# Reading a nanobody interface on a tail assembly chaperone

## The target and its site

The target is a tail assembly chaperone from Alcaligenaceae, and the sequence shown may be only one domain of it. Proteins of this family help phages build their tails.

Target sequence: MAFIPAKRPIVAFPISVSVYTEDGSTVELSFTAQYRRAQRQELTDLNDGAVNHGLRSMGREPIEREDGKPIPAWPYDSDDAFLVDRMVGWSGVQNASGGEKPFSKEALAEVLSDYPELVPALFRGFFKAHEGAREKN

The binder is a nanobody, a single antibody domain that reaches its target mainly through three loops, CDR1, CDR2 and CDR3. Residues are numbered sequentially along each chain, not by an antibody scheme.

Starting nanobody sequence: DVQLVESGGGVVQPGGSLRLSCVASGYTFGINLMGWYRQAPGKEREKVAHIFFTDKINYADSAKGRFTISRDESKNTVYLQMNSLRPEDTAAYYCRADNFALKEDYWGQGTLVTVSS

The predicted pose of the binder on its target:
């Protein structure tokens, strides 16, 4: 297959998280998250910013860049706010009736409120989505 | 709750190599940082290397160029490849993990590394 370069405005990553049901058994939540692609410099800024935001929340010293350039302040009030800003879609999310649940930022916020277990997976998924694909096992 | 179990420590000659492993179990979905610390007798515990959930890596100056941290997500395992070992690398090596949202850190029991002349 010939390589034909094209713009790639969206990145995607498969999400899989186990949650407890009301009777204590587990169920796996699986779907594909879609995010607005970050260009190289923006991705570097988001990565370093997220790291320092986390370190500061633990009372730890932030990292510094080797070139001394400042790491932009983390602009999000919460991980949920980051996800609401960066996510642009999903596939494999269903309504109770079994049909596809349409993506919207409002629907996302509701899902994150009901399933906080998804927040770390979706957050990590953003950065993983910008990496090369891995072979499935 | 999260449990961390280190392995791979031992006795090695100067210039030798060792690979440490740290297996995480329990509630690992919220772990944002894993890494290695060490403590030599009579010294404070010090950072060796961190790997973040974003795959960002940060090394202490003493580890740069000689040690490599890596992660196998399918095994919930973090590794520390230690090359060109020196007597001053002799220490107990501890695995650490942080959950940023819960503001909790977790530590393993440690694995002893001895670099004998």
């Amino acid at each position: 297959m010939a390589f034909i370069p094209a713009k790639r405005p969206i990145v995607a990553f498969p999400i899989s998280v186990s949650v407890y049901t009301e009777d204590g058994s587990t169920v796996e939540l699986s779907f594909t998250a879609q995010y607005r692609r970050a260009q190289r410099q923006e991705l570097t800024d988001l990565n370093d910013g997220a790291v320092n935001h986390g370190l500061r929340s633990m009372g730890r010293e932030p990292i510094e860049r080797e070139d001394g350039k400042p790491i932009p302040a983390w602009p999000y009030d919460s991980d949920d706010a980051f996800l609401v800003d960066r996510m642009v879609g999903w596939s494999g999310v269903q309504n109770a009736s079994g049909g596809e649940k349409p993506f919207s930022k409002e629907a996302l916020a509701e899902v994150l409120s009901d399933y906080p277990e998804l927040v770390p997976a979706l957050f990590r998924g953003f950065f993983k989505a910008h990496e090369g694909a891995r072979e499935k096992n | 709750d999260v449990q961390l179990v280190e392995s791979g420590g031992g006795v090695v000659q100067p210039g030798g190599s060792l690979r440490l492993s740290c297996v995480a179990s329990g509630y690992t979905f919220g772990i944002n940082l894993m890494g290695w610390y060490r403590q030599a007798p009579g010294k404070e515990r010090e950072k060796v290397a961190h790997i973040f959930f974003t795959d960002k890596i940060n090394y202490a100056d003493s580890a740069k160029g000689r040690f490599t941290i890596s992660r196998d997500e399918s095994k919930n395992t973090v590794y520390l490849q230690m090359n060109s070992l020196r007597p001053e690398d002799t220490a107990a090596y501890y695995c650490r993990a942080d959950n940023f949202a819960l503001k909790e850190d977790y530590w393993g029991q440690g694995t002893l590394v001895t670099v004998s002349s």

Every structure and every outcome described here comes from a structure prediction model; none has been measured in the laboratory.

The site is mostly helical. One target helix offers Asn47, Asp48, Val51, Leu55 and Met58, a mixture of polar and greasy side chains, with Arg60 and Ile63 in the loop beyond. A second helical stretch brings Phe123, Arg124, Phe127 and Lys128. In the starting model, the binder's CDR2 spans both. Its Phe52 lies on target Val51 and Leu55, its Phe53 meets Phe123, its Thr54 hydrogen-bonds to Asn47, and its Lys56 forms a salt bridge with Asp48. CDR3 covers the far end of the first helix, where binder Phe100 rests on Gly54 and Met58 while Asp98 and Asp105 pair with Arg60.

Each mutant below is compared with the parent sequence, meaning the best design so far. Its swaps are kept only if the predicted effect is positive; otherwise the next mutant starts from the same parent.

## CDR3 against Met58 and Arg60

The first mutant carries A101R, in CDR3. The predicted effect is positive, and Arg101 joins the parent sequence. Ala101 has no steady contact with the target, whereas Arg101 comes within light reach of target Asp79, Asp80 and Val119. A positive side chain near two aspartates is a sensible charge match, which probably helps, even though binder Glu73 loses its packing against Arg124.

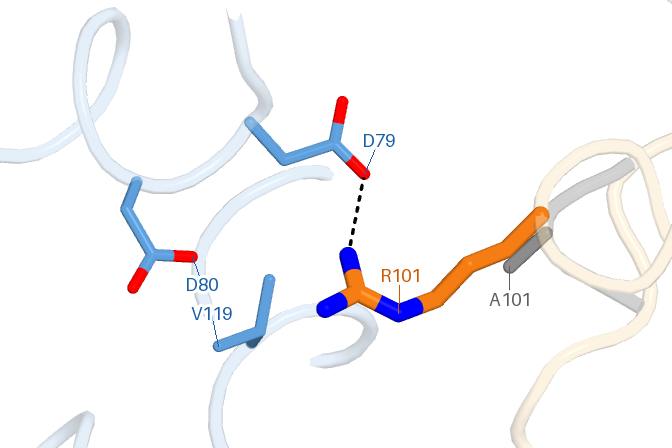
Close-up of A101R, with the old side chain in gray, the new one in orange and target residues Asp79, Asp80 and Val119 in blue. These views use one predicted model apiece and draw its polar contacts as dashes; only those that persist from model to model count as bonds in the text.

Next come F52W + D98A, one swap in CDR2 and one in CDR3. Together their predicted effect is strongly negative. In the parent, Phe52 covers target Val51 and Leu55, while Asp98 touches Met58 and forms a salt bridge with Arg60. The model settles on no reliable placement for either new residue, so their contacts cannot be read. Alanine has no charge to offer Arg60, which may contribute, but the pair does not show how much each swap costs.

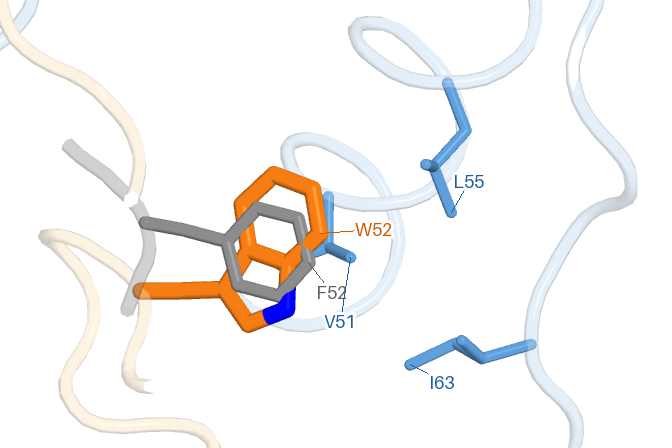
Close-up of F52W, with target residues Val51, Leu55 and Ile63.

The mutant F100Y changes one CDR3 aromatic into another, and its predicted effect is neutral. Tyr100 keeps Phe100's place against target Gly54 and Met58. Elsewhere, the backbone of binder Phe53 gains a hydrogen bond to Arg124. The likely reason for so little change is that the aromatic ring, which does the covering, is retained. The parent keeps Phe100.

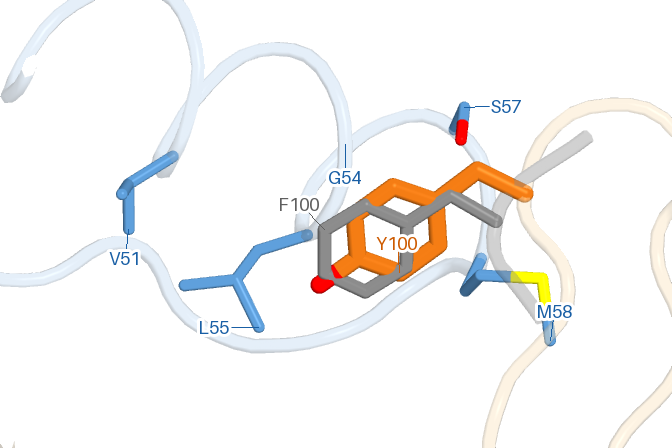
Close-up of F100Y, with target residues Val51, Gly54, Leu55, Ser57 and Met58.

D98E + E104W places both swaps in CDR3, and the predicted effect is strongly negative. Glu98 preserves the salt bridge to target Arg60 but loses Asp98's contact with Met58. At 104, a glutamate that only grazes Met58 gives way to a tryptophan with no steady partner. Binder Lys103 gains a hydrogen bond to the backbone of Ser57, while Asp55 loses a salt bridge with Arg134 and Arg96 leaves Arg60. The longer acid may fit less well beside Met58, though the bulky Trp104 could equally be responsible.

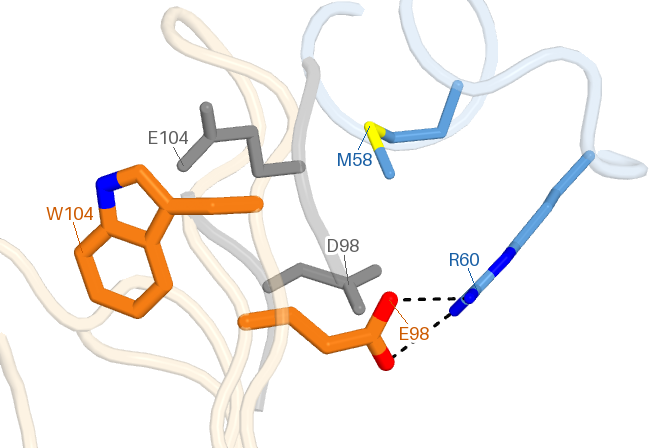
Close-up of D98E and E104W, with target residues Met58 and Arg60.

With R96W, still in CDR3, the predicted effect is strongly negative. Arg96 lies against target Arg60 despite their like charges. Trp96 removes that clash of charge and still covers Arg60, so the local contacts alone do not explain the result. The losses are farther away: binder Phe29 leaves Glu117, Phe53 leaves Phe123, and Asp55 gives up its salt bridge with Lys128. Perhaps the large side chain disturbs how the rest of the nanobody settles.

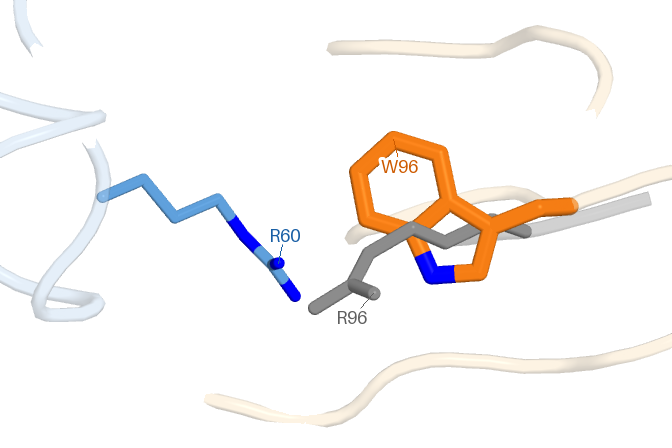
Close-up of R96W, with target residue Arg60.

## CDR1, and CDR2 beside Lys128

I31L + D55G pairs a CDR1 swap with one in CDR2. The predicted effect is strongly positive, and both swaps enter the parent sequence. Residue 31 has no steady target contact before or after. Asp55 has mixed surroundings: it forms salt bridges with target Lys128 and Arg134 but sits close to Glu131, another negative charge. Gly55 gives up all of these contacts, and neighboring Thr54 now also touches Val51. Relief from the repulsion by Glu131 may outweigh the lost salt bridges, but the contacts do not settle the matter, and the two swaps are not separated.

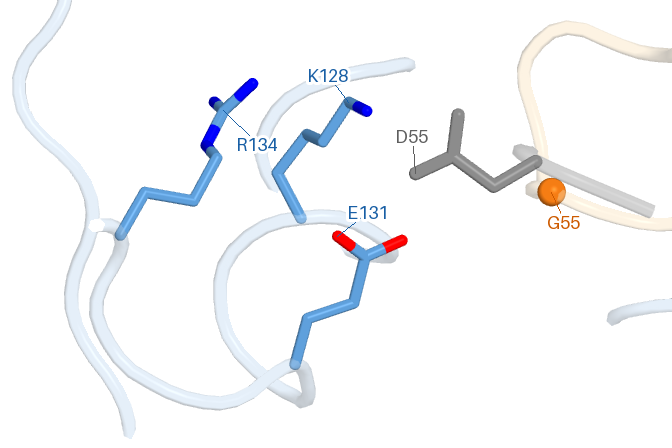
Close-up of D55G, with target residues Lys128, Glu131 and Arg134.

F29L + N99V changes CDR1 and CDR3, with a predicted effect that is neutral. Phe29 only brushes target Ser16 and Pro120; Leu29 rests more firmly on Val17, Glu117 and Pro120, and its backbone hydrogen-bonds to Arg124. Val99 touches Met58 as lightly as Asn99 does. Against the gains at 29, binder Glu73 loses its salt bridge with Arg124 and Arg101 loses the one with Asp80. These opposing changes may cancel out, and the parent stands.

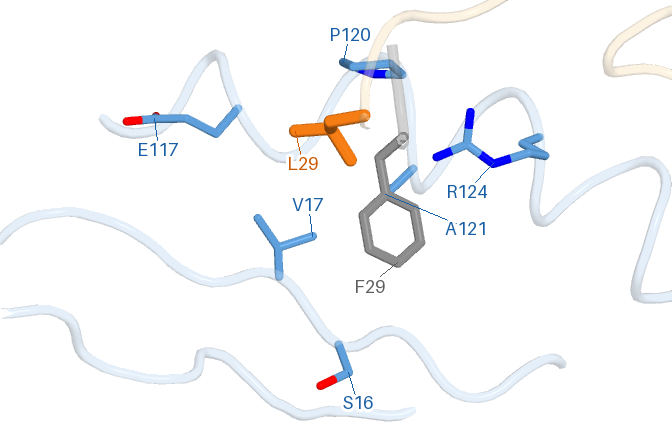
Close-up of F29L, with target residues Ser16, Val17, Glu117, Pro120, Ala121 and Arg124.

## From Asn47 to Met58, under CDR2 and CDR3

In T54D + F100W, one swap falls in CDR2 and the other in CDR3. The predicted effect is strongly negative. Thr54 makes two hydrogen bonds to target Asn47, one of them through its backbone, and also touches Val51 and Phe127. Asp54 keeps only its packing against Asn47. Trp100, meanwhile, covers more than Phe100 did, adding Val51 and Leu55 to Gly54 and Met58. The lost hydrogen bonds at 54 are a plausible cause, but the pairing leaves the separate effects unresolved.

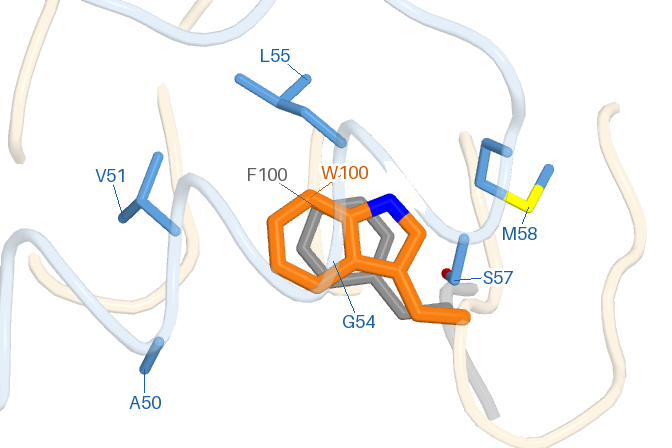
Close-up of F100W, with target residues Ala50, Val51, Gly54, Leu55, Ser57 and Met58.

N58M + N99L puts a greasy side chain in CDR2 and another in CDR3; the predicted effect is neutral. Met58 of the binder stays against target Ile63, as Asn58 does, and Leu99 still only grazes the target's own Met58. Binder Leu31 gains contact with Pro120 and Phe123, while Arg101 loses its salt bridge with Asp80. Since both replacements leave their local contacts much as they were, a small net change is unsurprising.

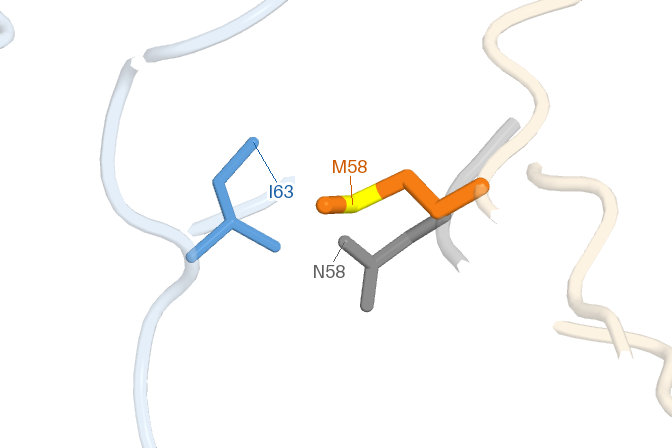
Close-up of N58M, with target residue Ile63.

The CDR3 mutant R96A + D105I has a strongly negative predicted effect. Ala96 no longer reaches target Arg60. Ile105 rests on Met58, where Asp105 lightly touches both Met58 and Arg60. Binder Leu31 and Lys103 pick up greasy contacts, but Arg101 loses its salt bridge with Asp80. Removing an acid near Arg60 probably hurts, although the effect of R96A cannot be separated from it.

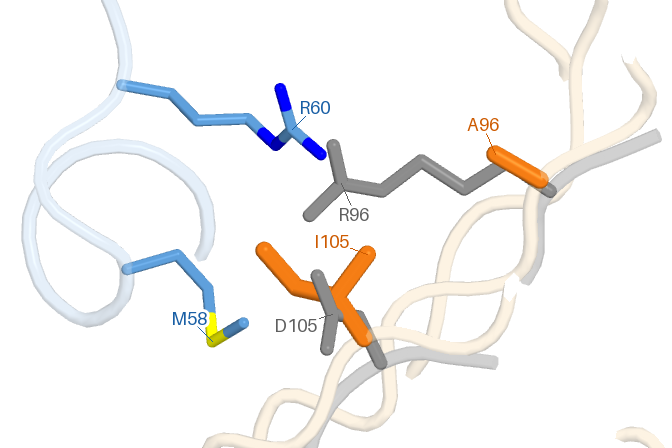
Close-up of R96A and D105I, with target residues Met58 and Arg60.

## CDR2 around Asn47 and Ile63

T54W stands alone, and its predicted effect is strongly negative. Trp54 gains a broad set of neighbors on the target, namely Ala50, Val51, Phe123, Arg124 and Phe127. It keeps one hydrogen bond to Asn47 but loses the one made by the backbone. Around it, binder Phe53 leaves Phe127, and both Lys56 and Asn58 leave Ile63. The likely problem is size: the large ring gains surface for itself while its neighbors lose theirs.

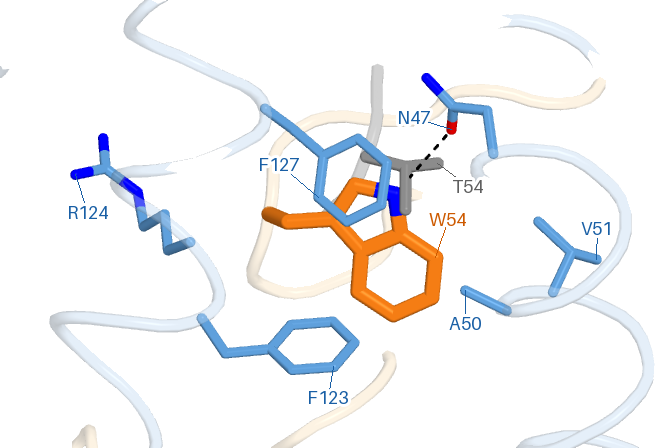
Close-up of T54W, with target residues Asn47, Ala50, Val51, Phe123, Arg124 and Phe127.

K56R + N58M, both in CDR2, gives a predicted effect that is negative. Arg56 keeps the salt bridge with target Asp48 and the contact with Val51, but not Lys56's contact with Ile63. Met58 also loses Ile63, which it holds in the earlier mutant containing the same swap. Arg101 again lacks its salt bridge with Asp80. Keeping the positive charge is evidently not enough here, and the loss of cover over Ile63 may be why.

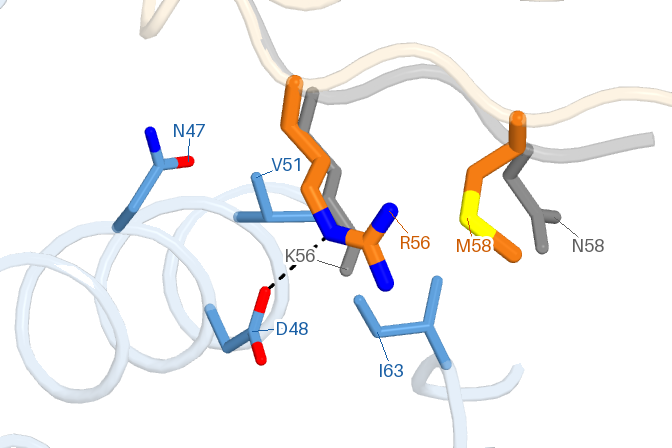
Close-up of K56R and N58M, with target residues Asn47, Asp48, Val51 and Ile63.

F29S + T54N alters CDR1 and CDR2, and the predicted effect is strongly negative. Ser29 makes only slight contact with target Pro120 and Arg124. Asn54 still hydrogen-bonds to Asn47, now including a bond from its side chain to the target backbone, but the Thr54 backbone bond is gone, as is the contact with Val51. Binder Asp98 also loses its salt bridge with Arg60. Asparagine is more polar than threonine and may suit the greasy side of this spot less well, though F29S could share the blame.

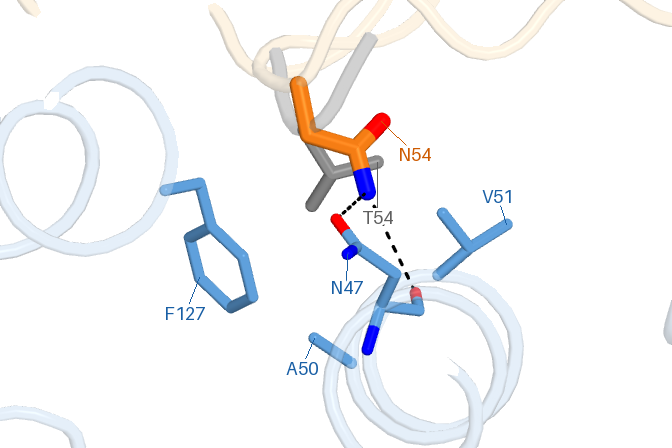
Close-up of T54N, with target residues Asn47, Ala50, Val51 and Phe127.

## The aromatic side chains of CDR2 and CDR3

For F52Y + N58L, both in CDR2, the predicted effect is neutral. Tyr52 stays on target Val51 and Leu55, and Leu58 stays on Ile63. Binder Phe100 gains Leu55 and Lys103 gains Met58, while Glu73 and Arg101 lose salt bridges with Arg124 and Asp80. The aromatic ring at 52 survives the swap, which probably explains why little changes.

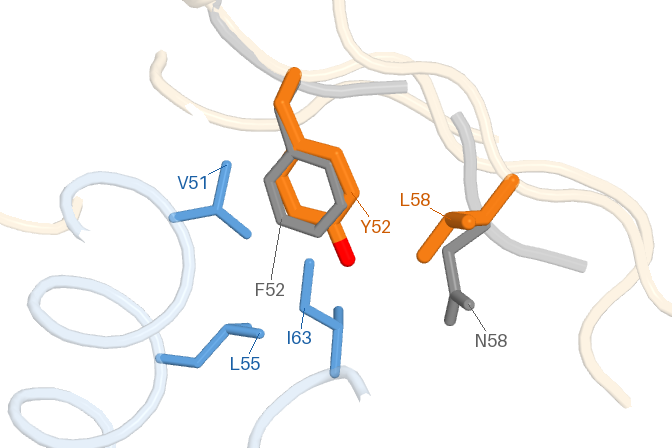
Close-up of F52Y and N58L, with target residues Val51, Leu55 and Ile63.

G30D + F53Y joins a CDR1 swap to a CDR2 one, and the predicted effect is negative. Asp30 rests on target Pro120, which Gly30 barely reaches. Tyr53 stays against Phe123 and Arg124 but loses Phe127, and binder Thr54 loses Val51. Tyrosine's added hydroxyl may be less welcome beside these phenylalanines, but G30D could also contribute.

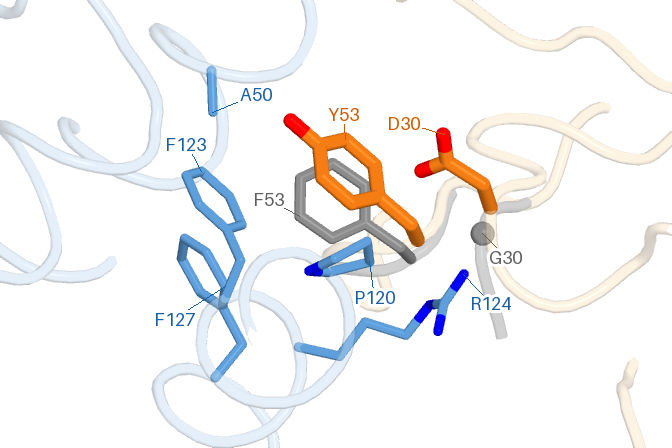
Close-up of G30D and F53Y, with target residues Ala50, Pro120, Phe123, Arg124 and Phe127.

R96I + F100W makes two CDR3 swaps. The predicted effect is positive, and both are carried forward. Ile96 only skims target Arg60, where Arg96 lies against it with the same charge. Trp100 keeps Phe100's contacts with Gly54 and Met58 and adds Val51, although binder Thr54 loses its own contact there. The wider aromatic surface at 100 is a reasonable explanation, but the pair does not separate it from the change at 96.

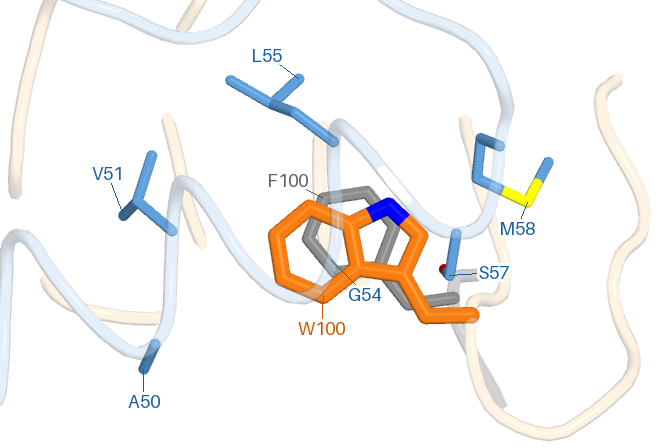
Close-up of F100W, with target residues Ala50, Val51, Gly54, Leu55, Ser57 and Met58.

## The final complex

The best design overall is this last mutant, which carries I31L + D55G + R96I + F100W + A101R relative to the start. Its predicted improvement over the starting design is large, and its interface is modelled with confidence. Arg101 now forms salt bridges with target Asp79 and Asp80.

Final nanobody sequence: DVQLVESGGGVVQPGGSLRLSCVASGYTFGLNLMGWYRQAPGKEREKVAHIFFTGKINYADSAKGRFTISRDESKNTVYLQMNSLRPEDTAAYYCIADNWRLKEDYWGQGTLVTVSS

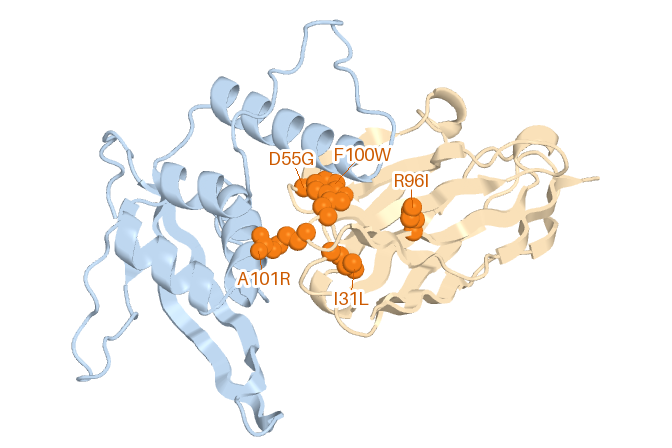
The whole final complex, with the target in pale blue, the binder in pale orange and the side chains that differ from the start as orange spheres.

## What this target wants from a binder

The predictions favor a CDR2 that keeps Thr54. It is small, hydrogen-bonds to target Asn47 and touches Phe127; all three replacements come with strongly negative predictions, though only T54W is tested alone. Positions 52 and 53 hold aromatic rings over Val51 and Leu55 and over Phe123 and Phe127. Tyrosine appears tolerable at 52, while at 53 phenylalanine remains the safer choice. Lys56 suits Asp48 and Ile63 together, and its one replacement, arginine, does worse in a pair. Position 58 is more forgiving, accepting Met or Leu in two neutral pairs. At 55, glycine is favored over an acid near Glu131, with the caveat that it arrives with I31L.

In CDR3, position 100 wants an aromatic side chain over Gly54 and Met58, and tryptophan is the version in the best design. Position 101 wants a positive charge facing Asp79 and Asp80, the clearest lesson here because A101R is tested alone. Asp98 and Asp105 are best left as acids of their present length near Arg60, though every change to them comes in a pair. At 96, tryptophan is best avoided; isoleucine is acceptable alongside F100W. More broadly, added bulk or extra contacts at one position do not guarantee a better predicted binder if neighboring residues lose their hold.